Side-chain changes in a minibinder against ApaG

The target was the Co2+/Mg2+ efflux protein ApaG, from the Bacteroidota/Chlorobiota group: MIPYVATTGEITVTVRPVYLDGRSDLMAKKFVFGYLVRIENHGPDEVQLLRRHWIIEDGRGHRREVEGRGVVGQQPWIAPGGVHEYNSFCVLETFEGSMEGTYLMERASGERFRVAIPRFDLRAAAN

The starting binder had 63 residues: QPLTEEEQAEEYLRVKRIAERRFRKVAARLRREGATDDDLIEVFISILYGAMEEEGVPYDAFA

The two are predicted to dock like this:
């Protein structure tokens, strides 16, 4: 697993993608990727993750976007020095692609800011 | 019928607990067989994906 990391101000986002060979079906052009996201708050203020915005690109250059409230149905508060982790999935019709995006965060003060999600590659194991 | 955001969070946690129980049943054996921490993360994520599909919880809502 190759970690991808981006830091915006005092927030660090780490993504660990993995190809799920046993859940994929090459005949159906179904390539299942899981990813573990870790969000670290190194700042002095509690922050809340409000929204996610993903840009997903497949191996043919087709792009789609996913924008919505929270992550996996949650809008976690992340305390100073705290961490939030979650898993999610992306299914492509190509053996490779990429994801990138942002989170919209809010401090307890009400200040909103965007945090970068590092661009990470999705690649099925060539066998 | 689409789930509300609160219902989605509850379903994710419920299914995650199912996946955790399944993972515990195999994790000790896999470690004895030489599985690395990365191997075990992959196994858990695969189990979670399967549980989401079985329980009918849409994984694309979680991207």

The site lay mostly on ApaG's strands. Binder helix 2 covered target Val18, Leu20 and Phe89, helix 1 met the target loop bearing Val72 and Gly73, and the binder's tail hydrogen-bonded to target Arg52, Trp54 and Ser88. All structures and binding effects here were computed, not measured. Each mutant was built on and compared with the reference, the best design so far.

The first mutant, E33R, altered a helix 1 glutamate with no lasting target contact. The prediction was no gain, no loss. Arginine found no partner either, which probably explains why reversing the charge mattered little.

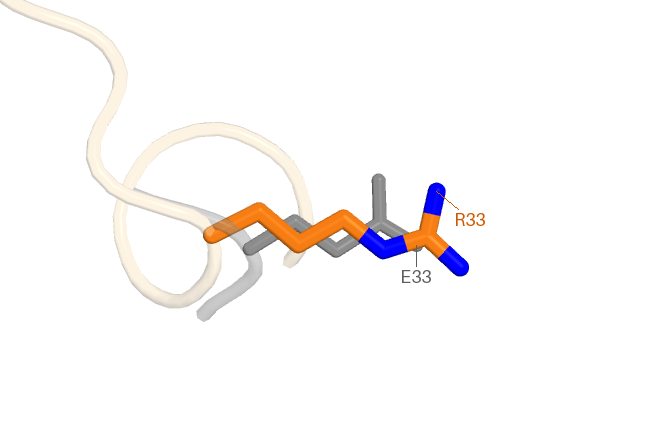
E33R, with the old side chain gray and the new orange; target residues, blue in other close-ups, are too distant to appear. Only one of the repeated predictions is pictured each time, with dashes for its possible hydrogen bonds; a bond that most other predictions lack is treated as absent in the text.

D38I and A63K came together. Asp38 in helix 2 had rested on target Met1, and the backbone of terminal Ala63 had bonded to target Arg52 and Trp54. In this binder, the pair greatly reduced predicted binding and was dropped. The binder could not be placed reliably, so contacts offered no explanation.

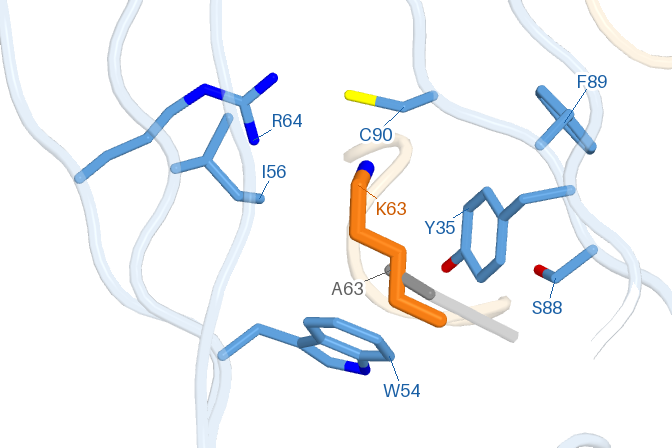
A63K with target Tyr35, Trp54, Ile56 and Arg64.

I41S put a small polar residue in helix 2, where isoleucine had touched target Met1. Predicted affinity improved, and this mutant became the reference. Ser41 held no steady contact, leaving the gain unexplained.

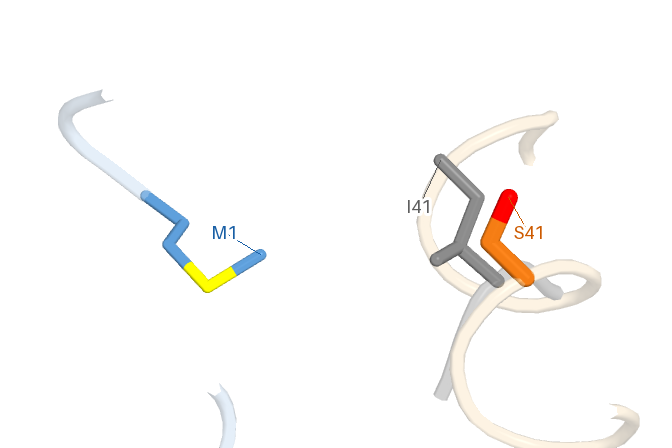
I41S beside target Met1.

A63E replaced the terminal alanine, which now also touched target Val66. No effect on affinity was expected, and the reference stood. Glu63 formed a salt bridge with target Arg52 and took over Val72 and Ser88 from binder Phe62. The tail may simply have traded equivalent contacts.

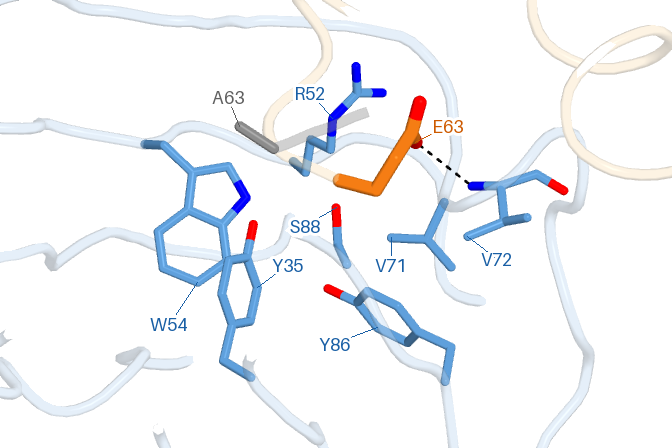
A63E with target Arg52, Trp54, Val72 and Ser88.

G50S and F62A altered a helix 2 glycine that grazed target Arg23 and a tail phenylalanine that lay against target Val72. The pair was computed to be unfavorable and was discarded. Ser50 hydrogen-bonded to Arg23, but Ala62 lost Val72 and the backbone bond to target Ser88. Removing the ring plausibly cost more than the serine supplied.

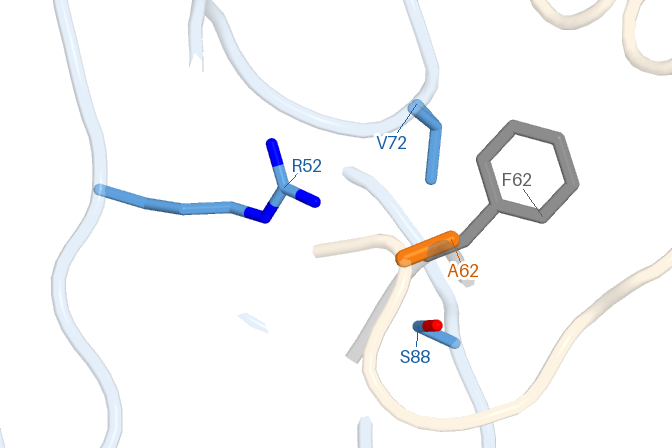
F62A with target Arg52, Val72 and Ser88.

E53L removed the helix 2 glutamate paired with target Lys30. The variant was predicted to bind about equally and was not kept. Leu53 had no steady partner, suggesting that the salt bridge was worth little, as is common where water competes for the charges.

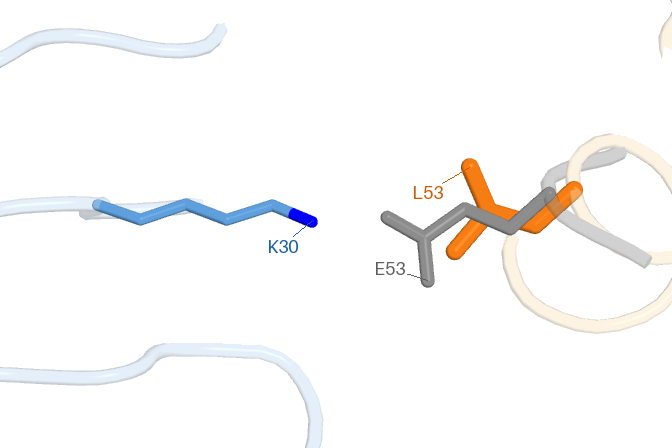
E53L beside target Lys30.

A61F and A63W enlarged two tail alanines whose backbones bonded to target Arg52. Together they boosted predicted binding and were carried forward. Phe61 merely kept its backbone bond, whereas Trp63 nestled among target Arg52, Val71, Val72, Tyr86 and Ser88, displacing binder Phe62. Burial of the broad indole ring was a likely benefit, though neither change was tested alone.

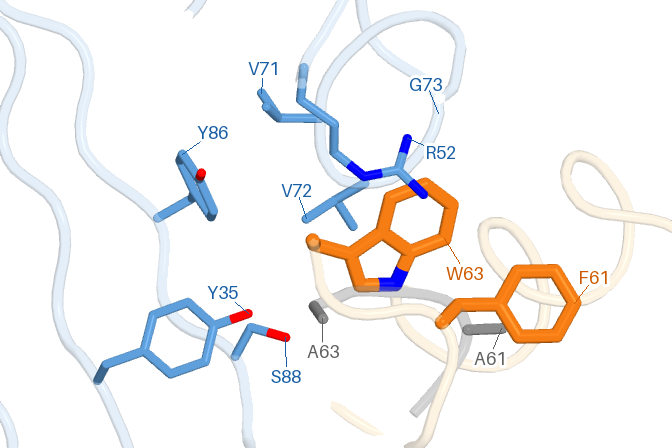
A63W and A61F with target Arg52, Val71, Val72 and Tyr86.

G50E and W63A placed an acid at the glycine near target Arg23 and removed that indole. Modelled affinity was severely compromised, so the reference stayed. Glu50 made a salt bridge with Arg23, while Ala63 retained only backbone bonds. Lost tail packing seemed the likelier cause, although crowding at position 50 could have contributed.

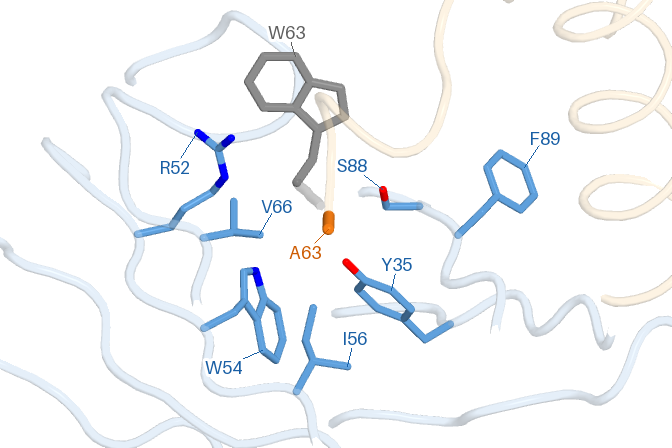
W63A with target Tyr35, Arg52, Trp54 and Ser88.

E42G and L48M changed helix 2 residues lying on target Val18 and Phe89, respectively. The expected effect on affinity was detrimental, and neither was kept. Met48 still reached Phe89, but Gly42 lost Val18 and only brushed target Met1 and Leu20. Glycine may have both removed packing and loosened the helix.

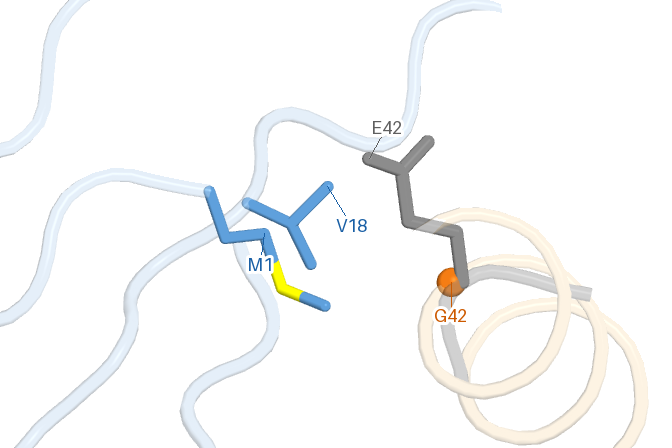
E42G with target Met1 and Val18.

E42I and I45M again altered the glutamate on target Val18, along with an isoleucine seated among target Val18, Leu20, Leu36 and Phe89. This mutant was predicted to be strongly unfavorable and was set aside. Ile42 kept Val18, but Met45 shifted toward target Gly34 and Asn87, and binder Ser46 lost a hydrogen bond to target Arg23. The longer, flexible methionine perhaps fitted poorly, though its effect was not isolated.

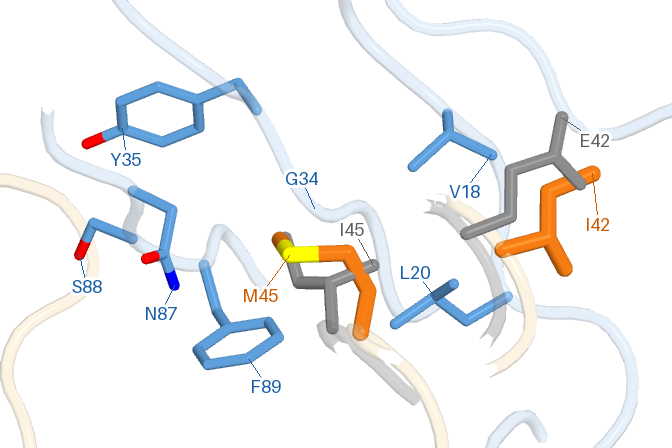
I45M and E42I with target Val18, Leu20, Gly34 and Phe89.

A9S and F62L changed a helix 1 alanine touching target Val72 and the tail phenylalanine, now against target Ile56, Arg64, Val66 and Cys90. The variant was predicted to bind worse and was dropped. Ser9 bonded to the backbone of target Gly73, while Leu62 left the phenylalanine's patch for Val72. As with F62A, losing the aromatic ring was a plausible cause.

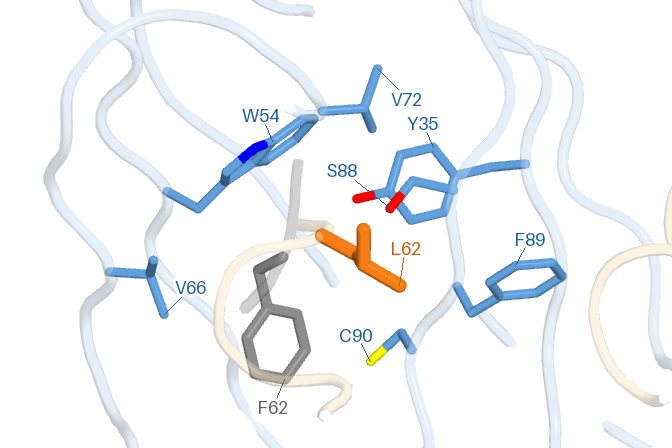
F62L with target Val66, Val72, Ser88 and Cys90.

Y12A and M52A trimmed both helices. Binder Tyr12 had touched target Val72 and Phe89 and hydrogen-bonded to Asn87, while binder Met52 also met Phe89. The changes boosted modelled binding, giving a new reference. Ala12 retained Val72, Ala52 retained Phe89, and binder Leu13 reached target Gly73 and Gln74. Binder Glu5 switched its salt bridge from target Arg52 to Arg51. Less bulk may have let the helices settle into a better position.

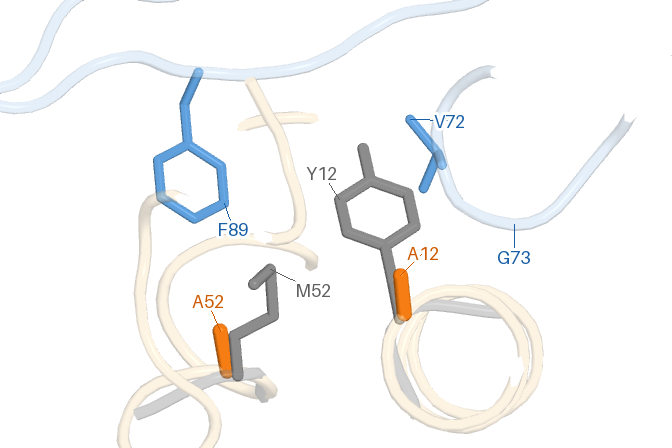
Y12A and M52A with target Val72, Gly73 and Phe89, the old binder overlaid on the new pose.

E42L and Y59D replaced the glutamate on target Val18 and a tail tyrosine on target Phe89 and Val91. Predicted affinity was essentially unaltered, and the reference remained. Both new residues kept those partners, suggesting that position 59 did not need a ring.

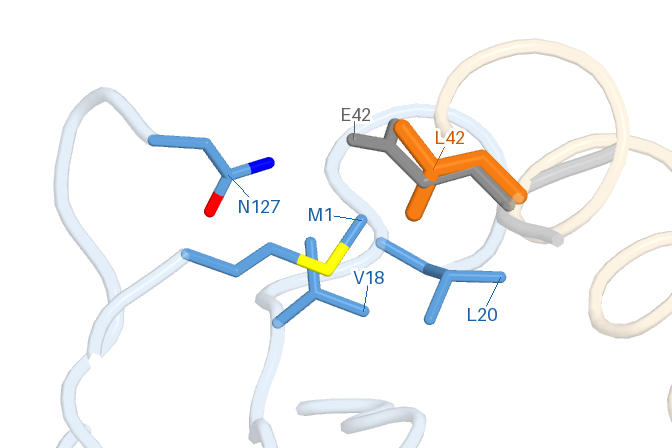
E42L with target Met1, Val18 and Leu20.

E42V, Y59E and W63V revisited those two positions and the tryptophan, which by now lay against target Ile56, Arg64, Val66, Cys90 and Val91. The computed effect on affinity was beneficial, and all three entered the reference. Val42 and Glu59 preserved their predecessors' contacts, Val63 fitted against target Trp54, Val66 and Cys90, and binder Asp60 gained Val66. Valine favors extended backbones and may have suited the repositioned tail, but the credit could not be divided.

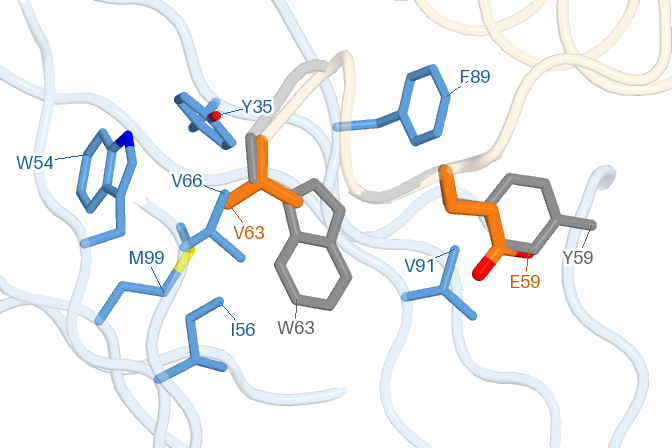
W63V and Y59E with target Trp54, Val66, Phe89 and Val91.

E5I and A12S changed helix 1 residues that paired with target Arg51 and touched target Val72, respectively. The mutant was predicted to be neutral and was not adopted. Ile5 leaned on target Gly68 and Arg69, and Ser12 added a bond to the backbone of target Gly73, perhaps just offsetting the lost salt bridge.

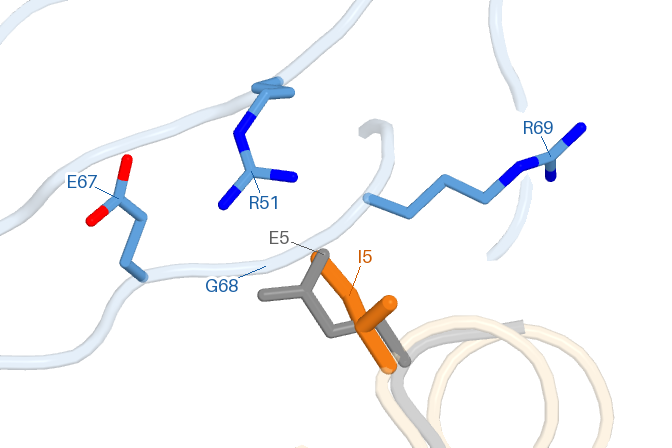
E5I with target Arg51, Gly68 and Arg69.

A9S and E59F replaced an alanine now skimming target Arg69 and Gly73 and the glutamate on target Phe89 and Val91. The variant showed neither gain nor loss in predicted binding, so the reference held. Ser9 hydrogen-bonded to Arg69, and Phe59 kept the same neighbors, again suggesting a tolerant position.

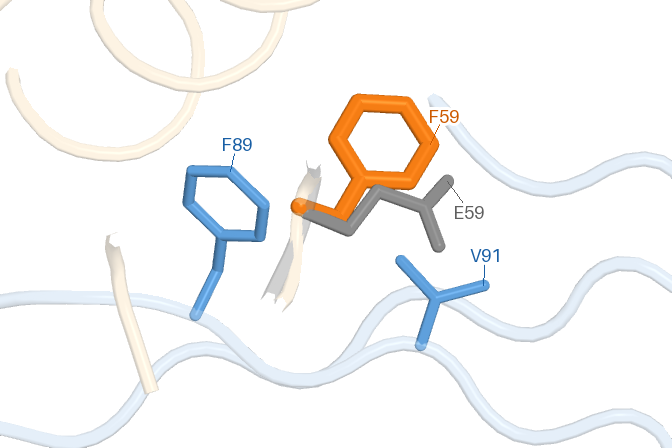
E59F with target Phe89 and Val91.

The best design carried Y12A, I41S, E42V, M52A, Y59E, A61F and A63V relative to the start. It had a confidently modelled interface and was predicted to bind far better: QPLTEEEQAEEALRVKRIAERRFRKVAARLRREGATDDDLSVVFISILYGAAEEEGVPEDFFV

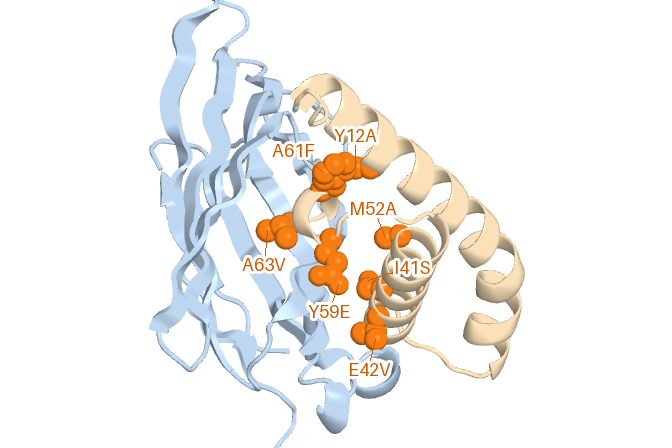
The final complex, with ApaG pale blue, the binder pale orange and side chains differing from the start as orange spheres.

Overall, the predictions favored a largely nonpolar helix 2 face, with binder Val42, Ile45, Leu48 and Tyr49 covering target Val18, Leu20 and Phe89, and binder Ser46 bonding to target Arg23. They preferred serine to isoleucine at binder position 41 and, as a pair, alanines at 12 and 52, with helix 1 against target Val72 to Gln74. In the tail they favored backbone hydrogen bonds to the target's strands, phenylalanine at 62, and a hydrophobic residue larger than alanine at 63. Position 59 accepted acids and aromatics alike, and the salt bridge from 53 appeared dispensable.

The predictions disfavored mutants with Gly42, Met45, a larger residue in place of Gly50, a smaller one in place of Phe62, or Ile38 with Lys63, although each warning rested on paired changes. Against this target, predicted binding seemed to follow the fit of side chains more than added hydrogen bonds or salt bridges.